# Mutating a nanobody against a TIGR04076 family protein

The target is a TIGR04076 family protein, or possibly one domain of it: MDLVIRVKEIKGHCPVYKVGDSFTLEDGYRLATNIPLCMHSLASLLPHYNALQVSEPERWGLAGKEDKSKAYVQCLDPCSYTGGGTVIFEISRSGEEQAPTNGG

The starting nanobody, numbered sequentially along its chain: QVQLVESGGGLVQAGGSLRLSCGASGTTLIFFKMGWYRQASGKQRELVASIFDNGIAEYADSVKGRFTISRDNAKNTVYLQMNSLKPEDTAVYYCKALLVTEDYPYTYWGQGTQVTVSS

Co-folded model of the target and the binder:
């Protein structure tokens, strides 16, 4: 399944993201974006993106308290000590109709 | 009920051109990230081109310079202009629509249109 990664919350000051920004992980491995991405934030996503495409977030301890179908991950910047920005990502698996296949 | 319908496929000689269309019913495509995928017989489906809601396009390396994806929001349609076609472009071409602006994103697929390029 594709993942949609959305900036849910920003603590402190982030020069890259705004709340509501989104990008996707498609086709199992392809990071697709029309916005600049922060390298510190990508490091937080790397351990999880494969697992979150194929299984429920609860299995990985990342599920939202209010909606267990969504995962939450923060970037690596602990802004209360660095003075920078901590970004909280909300990660959703895209629902879909069964993908078509080339039967021939 | 959202449906995507591809059209414009067919048989063409190498070096020729085709224009694929993907029209939608049951929704407006304004907020969708759109894509064209293809699957040759016995192979995995691969991305050909995609276009974000803001018009920024991406292309597979194998089609850069030959294919152009575009959108016409007034006609609720996405196009794939395929020029300088090669036999290796032979595949079923599928339209994909990914809605990323909702709390619960959703993906729709078309049924596909056959493109056959003879040498």
């Amino acid at each position: 399944m594709d993942l949609v990664i959305r900036v849910k919350e920003i603590k402190g000051h982030c020069p890259v993201y705004k709340v509501g920004d989104s990008f996707t992980l498609e086709d199992g491995y392809r990071l697709a974006t029309n916005i600049p991405l922060c390298m510190h934030s990508l490091a937080s996503l790397l351990p999880h993106y494969n697992a979150l495409q194929v299984s429920e977030p609860e299995r990985w301890g990342l599920a939202g308290k209010e909606d267990k179908s969504k995962a939450y991950v923060q970037c690596l910047d602990p802004c209360s000590y660095t003075g920078g920005g901590t970004v909280i990502f909300e990660i959703s698996r895209s629902g879909e109709e069964q993908a078509p296949t080339n039967g021939g | 009920q959202v449906q995507l319908v591809e059209s414009g496929g067919g048989l063409v000689q190498a070096g020729g051109s085709l224009r694929l269309s993907c029209g939608a019913s049951g929704t407006t495509l304004i907020f969708f990230k759109m894509g064209w995928y293809r699957q040759a017989s016995g192979k995995q489906r691969e991305l050909v081109a995609s276009i974000f809601d803001n018009g920024i396009a991406e292309y597979a390396d194998s089609v850069k310079g030959r294919f152009t994806i575009s959108r016409d929001n007034a006609k609720n349609t996405v196009y794939l202009q395929m020029n300088s076609l090669k036999p290796e472009d032979t595949a079923v071409y599928y339209c994909k629509a990914l809605l990323v602006t909702e709390d619960y994103p959703y993906t729709y697929w078309g049924q596909g249109t056959q493109v056959t390029v003879s040498s």

All structures and outcomes here are model predictions, and none has been tested in an experiment.

1. F52Y+L98F+D103Y+Y106F. In CDR2, F52 rests on target A32, T33 and N34. In CDR3, L98 lies against target T24, the D103 backbone hydrogen-bonds to target K70, and Y106 covers target G95 to E97. Predicted binding suffers badly. No reliable pose emerges, so the added bulk is only a possible cause. The starting design remains the template.

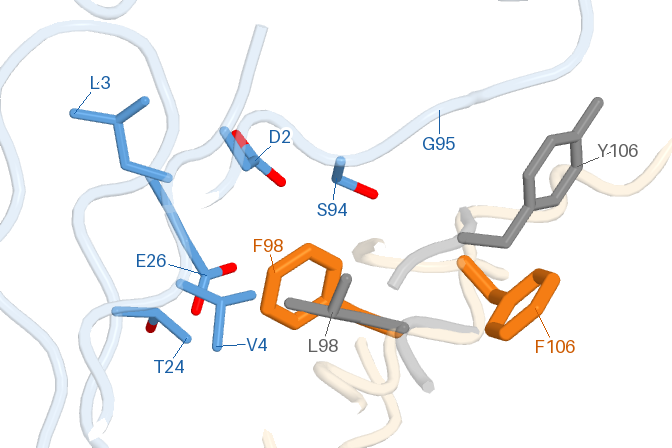
Y106F and L98F laid onto the template's pose near target V4, T24 and G95, with old side chains gray, new ones orange and target residues blue. Each close-up shows one of several predicted models, with close polar atoms joined by dashes; the description keeps to bonds found in a majority of the models.

2. K33Q+Y106M. K33, in CDR1, forms a salt bridge with target E26 but sits near the positive target R30, while Y106 covers target G95 to E97. The variant's affinity is estimated to be close to the template's. Q33 only grazes the target, M106 keeps target G95 and E96, and framework W109 gains backbone hydrogen bonds. Losing the salt bridge may be offset by relief from repulsion. Neither mutation is kept.

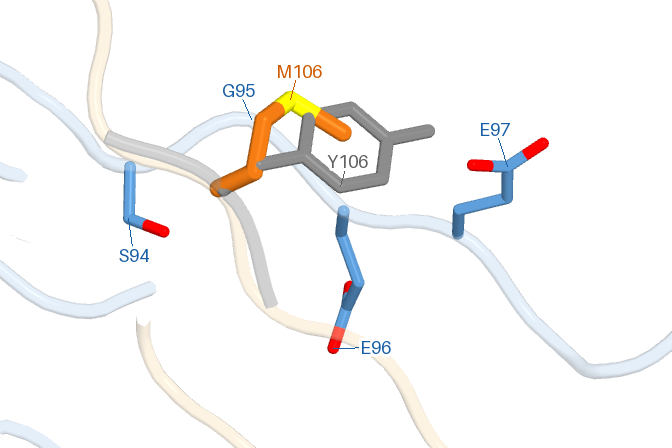
Y106M beside target S94, G95, E96 and E97.

3. V100E. This CDR3 valine packs on target V4, a strand residue, and its backbone hydrogen-bonds to target R6. Following the mutation, the modelled complex shows severely impaired binding. There is no trustworthy pose, but a carboxylate is probably a poor partner for a hydrophobic valine. The template stays.

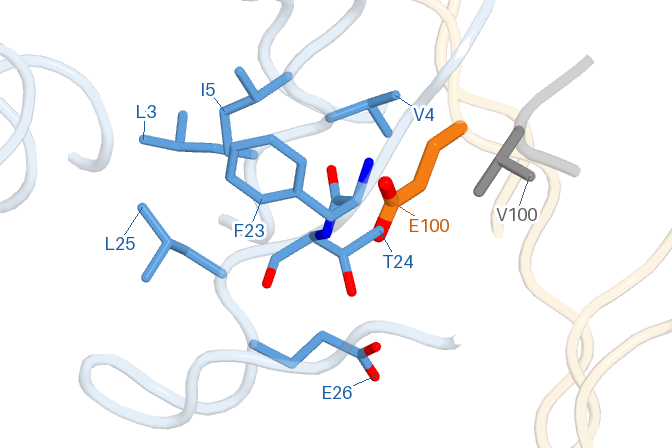
V100E laid onto the template's pose near target V4, F23 and T24.

4. I56R+E58R+Y106M. In CDR2, I56 leans on target N34 and E58 pairs with target R30, while Y106 lies along target G95 to E97. The computed verdict is strongly destabilizing for binding, with no dependable pose. Y106M was tolerated in variant 2, so suspicion falls on the arginines, which may crowd positive charge around binder K33 and target R30. Nothing carries forward.

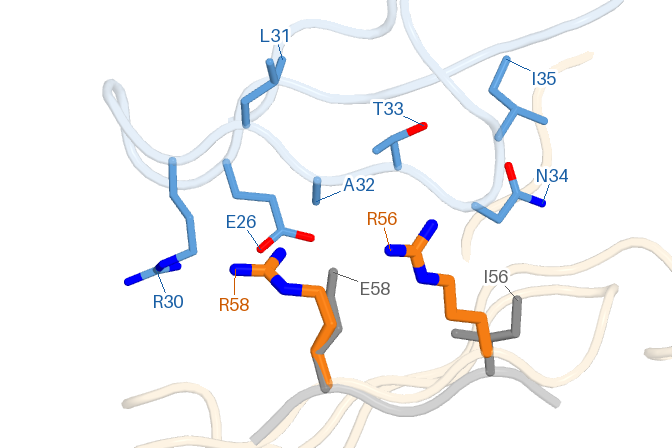
E58R and I56R near target E26, R30, T33 and N34.

5. L98F+V100A+Y104F+P105T. These CDR3 residues touch the target at T24 (L98), V4 and R6 (V100), D67 and K70 (Y104), and V4, S92, S94 and G95 (P105). With these mutations, the binder is expected to bind far less avidly. The model cannot place it convincingly. Disturbed packing around target V4 is plausible, but no single mutation can be blamed. The template stands.

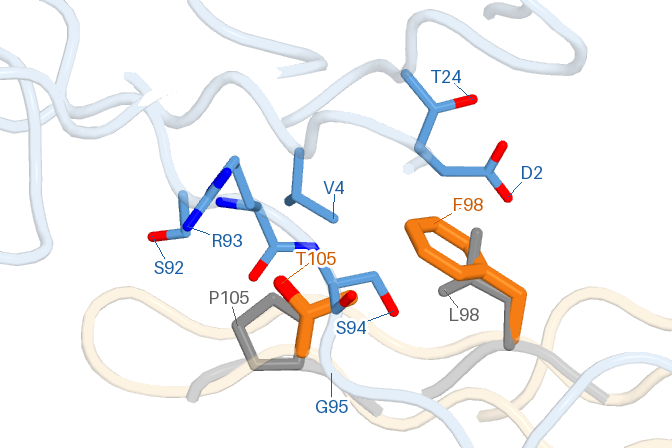
P105T and L98F laid onto the template's pose near target V4, T24, S92 and S94.

6. L29D+D53N+V100I. L29, in CDR1, has no steady contact, D53 in CDR2 only brushes target N34, and V100 sits on target V4. The prediction is a binder likely tighter than the template. N53 hydrogen-bonds to target N34, I100 stays on target V4, and L98 joins it there, while D29 remains free. An amide partner and fuller hydrophobic packing could both help, though their shares are unknown. This variant becomes the template.

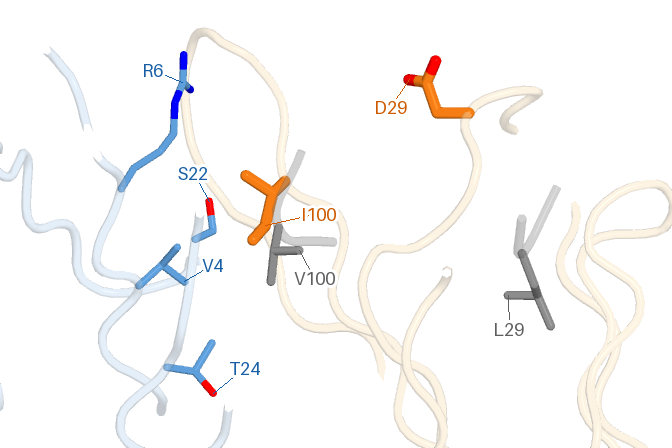
V100I and L29D with target V4, R6, S22 and T24.

7. F32H+N54Q+Y106K+T107L. F32 in CDR1 packs on target S22, N54 in CDR2 hydrogen-bonds to target N34, Y106 rests on target G95, and T107 hydrogen-bonds to target S94 and G95. Binding suffers in the model. H32 makes only glancing contact, Q54 keeps its bond, and K106 moves to target E97. L107 reaches target M1, D2 and E96 but has no hydroxyl for target S94, and N53 lets go of target N34. The lost polar contacts may outweigh the new packing. The template is unchanged.

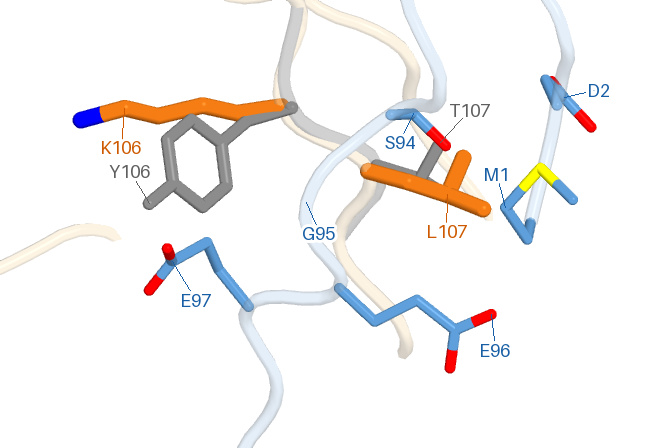
T107L and Y106K near target M1, D2, S94 and E97.

8. I30P+F32Y+Y104R+Y106M. I30, in CDR1, has no steady contact, F32 packs on target S22, Y104 touches target D67, S69 and K70, and Y106 rests on target G95. The estimated affinity is higher than the template's. Y32 adds a hydrogen bond to the backbone of target S22, R104 shifts to target G95, and M106 packs on target G95 and E97. P30 stays out of contact. The new hydroxyl may help, as may arginine near an acidic stretch, but neither is tested alone. All four mutations enter the template.

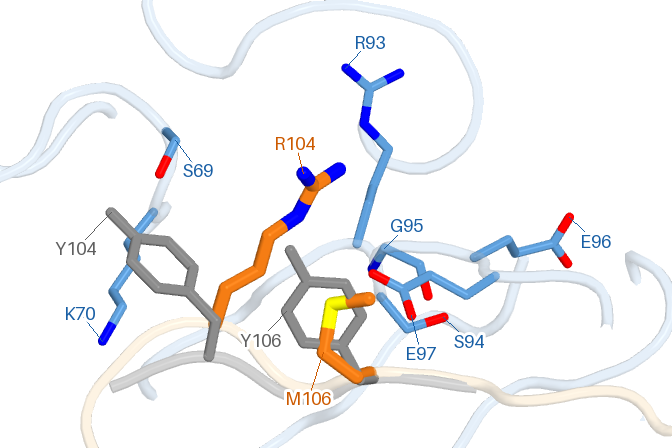
Y106M and Y104R with target S69, K70, G95 and E97.

9. I56R+E58R. I56 still packs on target N34, and E58 still pairs with target R30. After this change, the complex shows impaired binding in the prediction. R56 hydrogen-bonds to the backbone of target T33, and R58 bridges to target E26 while pressing against target R30. Framework Y37 loses target D27. Repulsion and the lost packing may cost more than the new bridge returns. The pair is dropped.

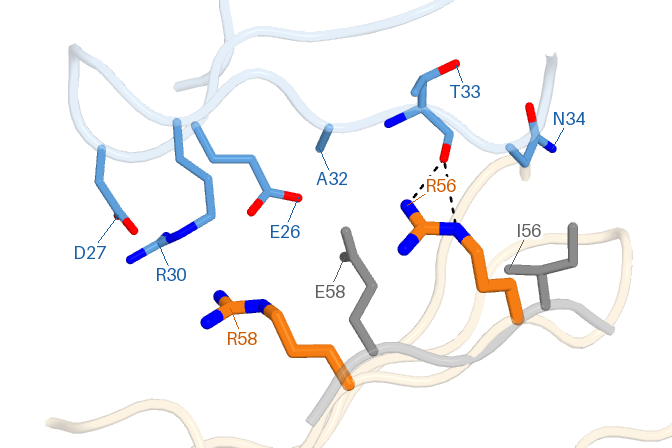
E58R and I56R beside target E26, D27, R30 and T33.

10. K33T+E102T. K33 bridges to target E26 close to target R30, and the backbone of E102, in CDR3, hydrogen-bonds to target K70. The modelled verdict is stabilizing for binding. T33 hydrogen-bonds to target E26, the T102 backbone bonds to target R6, and framework L47 packs on target R30. A neutral threonine may satisfy the glutamate without repelling the arginine, although removing K33 brought no net gain in variant 2, so T102 may matter too. This is the new template.

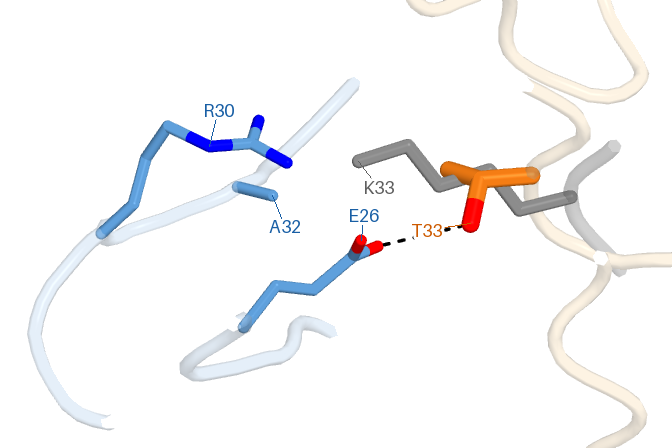
K33T beside target E26, R30 and A32.

11. E58R. The glutamate's partner is again target R30. With this mutation, the model suggests the binder may well bind more avidly. R58 forms a salt bridge with target E26, which T33 releases, and I56 packs on target N34. Unlike variants 4 and 9, this one keeps I56 and lacks K33, so the arginine probably finds its partner with less positive charge nearby. E58R joins the template.

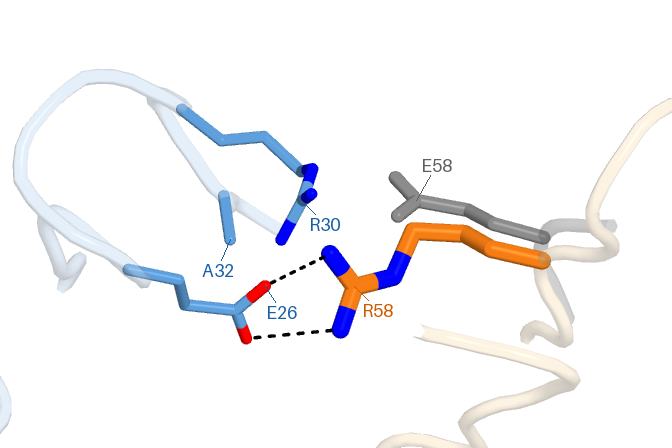
E58R beside target E26, R30 and A32.

12. F52L+I56Q+L98Y. F52 covers target A32 to N34, I56 touches target N34, and L98 packs on target D2 and V4. The computed result is a binder likely far looser than the template. L52 loses target A32, Q56 hardly reaches the surface, and Y98 hydrogen-bonds to target D2 but leaves target V4. The R58 salt bridge also disappears. Hydrophobic packing seems to be eroded in both loops, and the template is retained.

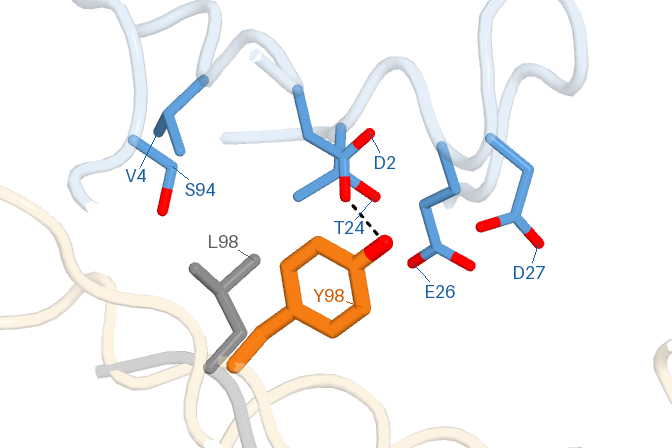
L98Y near target D2, V4, T24 and E26.

13. I100R+T102E+D103V+P105R. I100 and P105 pack on target V4, the backbones of I100, T102 and D103 hydrogen-bonds to target R6, and D103 bridges to target K70. Predicted binding suffers heavily, and no credible pose is found. Arginines beside the hydrophobic target V4 and positive target R6 are likely a mismatch, and valine cannot keep the salt bridge. None is adopted.

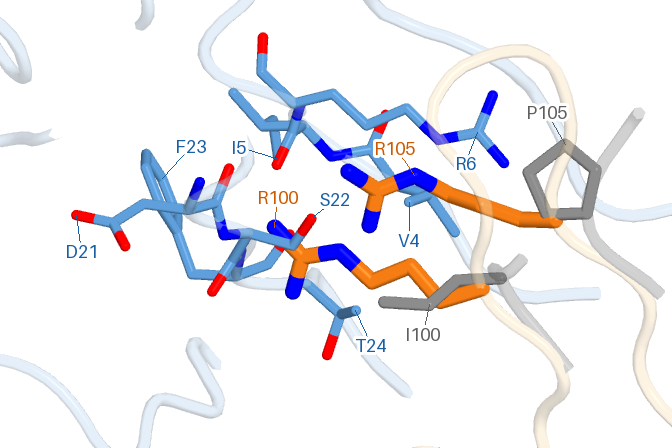
P105R and I100R laid onto the template's pose near target V4, R6 and S22.

14. L98V+I100S+M106K+T107R. L98 and I100 pack on target V4, M106 rests on target G95, and T107 hydrogen-bonds to target D2 and S94. Affinity is estimated to be far below the template's. Without a reliable pose the cause is uncertain, but smaller side chains may leave target V4 poorly covered, and arginine may not fit the threonine's place. The template holds.

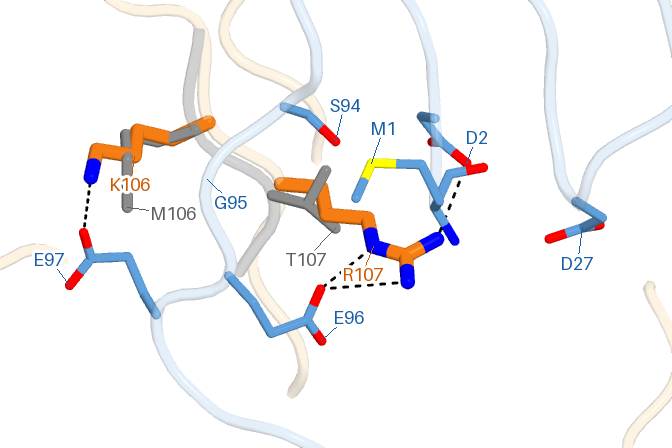
T107R and M106K near target D2, S94, G95 and E97.

15. F52K. The phenylalanine ring lies across the target loop at A32 to N34. Following the swap, the modelled complex shows greatly impaired binding. K52 hydrogen-bonds to target T33 and N34 but loses target A32, while I56 and R58 lose their partners. New hydrogen bonds apparently cannot replace a ring that may also steady its neighbors. F52 stays.

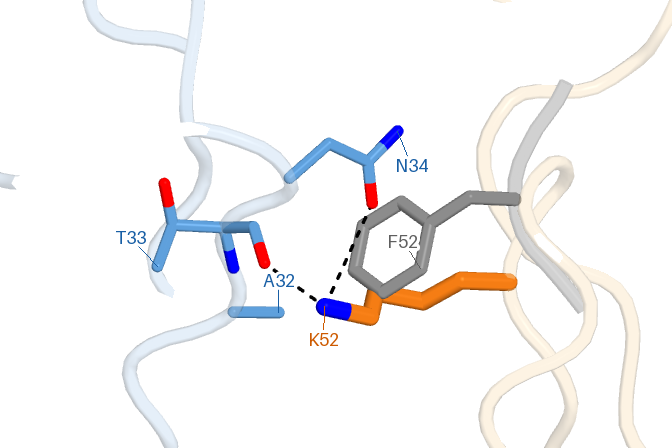
F52K against target A32, T33 and N34.

16. N54Q+K96R+T101E. N54 hydrogen-bonds to target N34. In CDR3, K96 bridges to target D2 and T101 has no steady contact. The predicted verdict is strongly destabilizing. Q54 and R96 keep those partners and E101 stays free, but N53 loses target N34, and L98 and T107 lose target D2. Longer side chains may displace their neighbors, though the contacts hardly explain so large a drop. The template is kept.

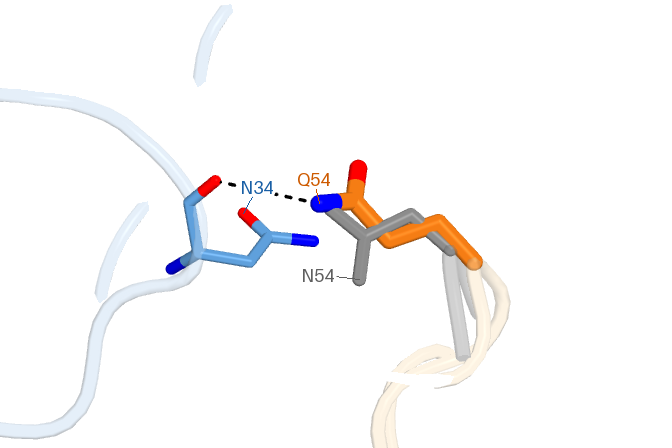
N54Q beside target N34.

17. Y32M+P105F+T107R+Y108L. Y32 touches target S22 and T24, P105 nestles among target V4, R6, S92 and S94, T107 bonds to target D2, S94, G95 and E97, and Y108 packs on target E97. With these mutations, the binder is predicted to bind much less avidly. No convincing pose appears, perhaps because bulk at binder positions 105 and 107 pushes the backbones apart. The template is unchanged.

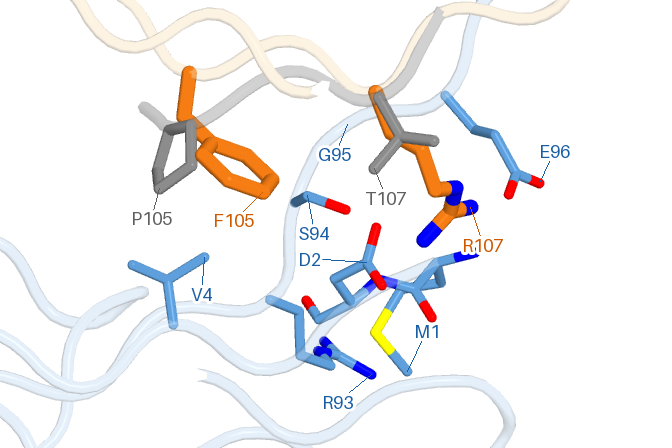
P105F and T107R laid onto the template's pose near target D2, V4, S94 and G95.

18. P105T. The proline packs on target V4, R6, S92 and S94, and its backbone bonds to target G95. The model finds the binder likely looser than the template. T105 keeps target V4, S94 and G95, but the backbones of I100, T102 and D103 all release target R6. Proline's rigidity probably holds the preceding loop in shape, and P105 stays.

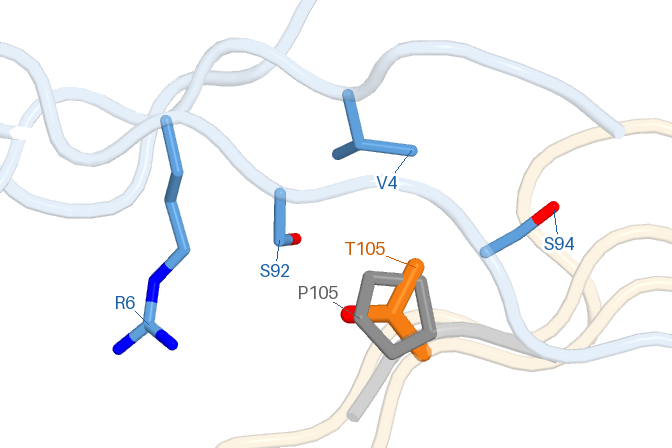
P105T with target V4, R6, S92 and S94.

The best design is variant 11, predicted to bind far better than the start. It carries L29D+I30P+F32Y+K33T+D53N+E58R+V100I+E102T+Y104R+Y106M: QVQLVESGGGLVQAGGSLRLSCGASGTTDPFYTMGWYRQASGKQRELVASIFNNGIARYADSVKGRFTISRDNAKNTVYLQMNSLKPEDTAVYYCKALLITTDRPMTYWGQGTQVTVSS

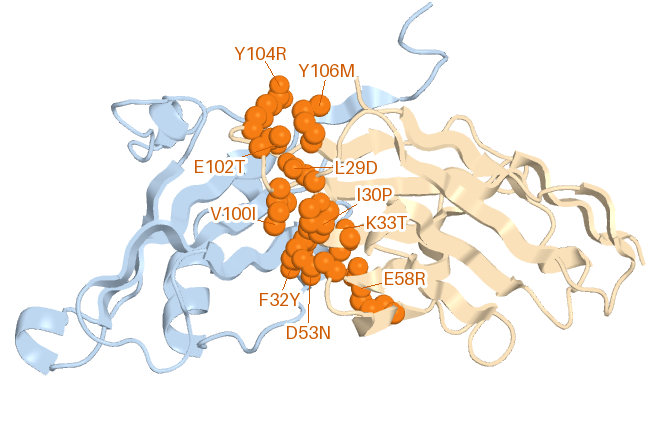
The whole final complex, with the target pale blue, the binder pale orange and the side chains that differ from the start as orange spheres.

What does this target want? In CDR3, the predictions favor hydrophobic side chains such as L98 and I100 over target V4, and P105 shaping a loop whose backbone meets target R6. The favored design also pairs K96 with target D2 and D103 with target K70, and runs T107 and framework W109 along target S94 to A99. Binder positions 104 and 106 look more forgiving.

In the other loops, the predictions favor aromatic F52 on target A32 to N34, with N53, N54 and I56 around target N34, and Y32 at the backbone of target S22. R58 suits target E26 when binder position 33 is neutral and I56 is retained.

The clearest things to avoid, each seen in a single mutation, are glutamate at binder position 100, lysine at 52 and threonine in place of P105. Combined mutations also argue, less directly, against clustering positive charge near target R30 and adding bulk at binder positions 98 and 107.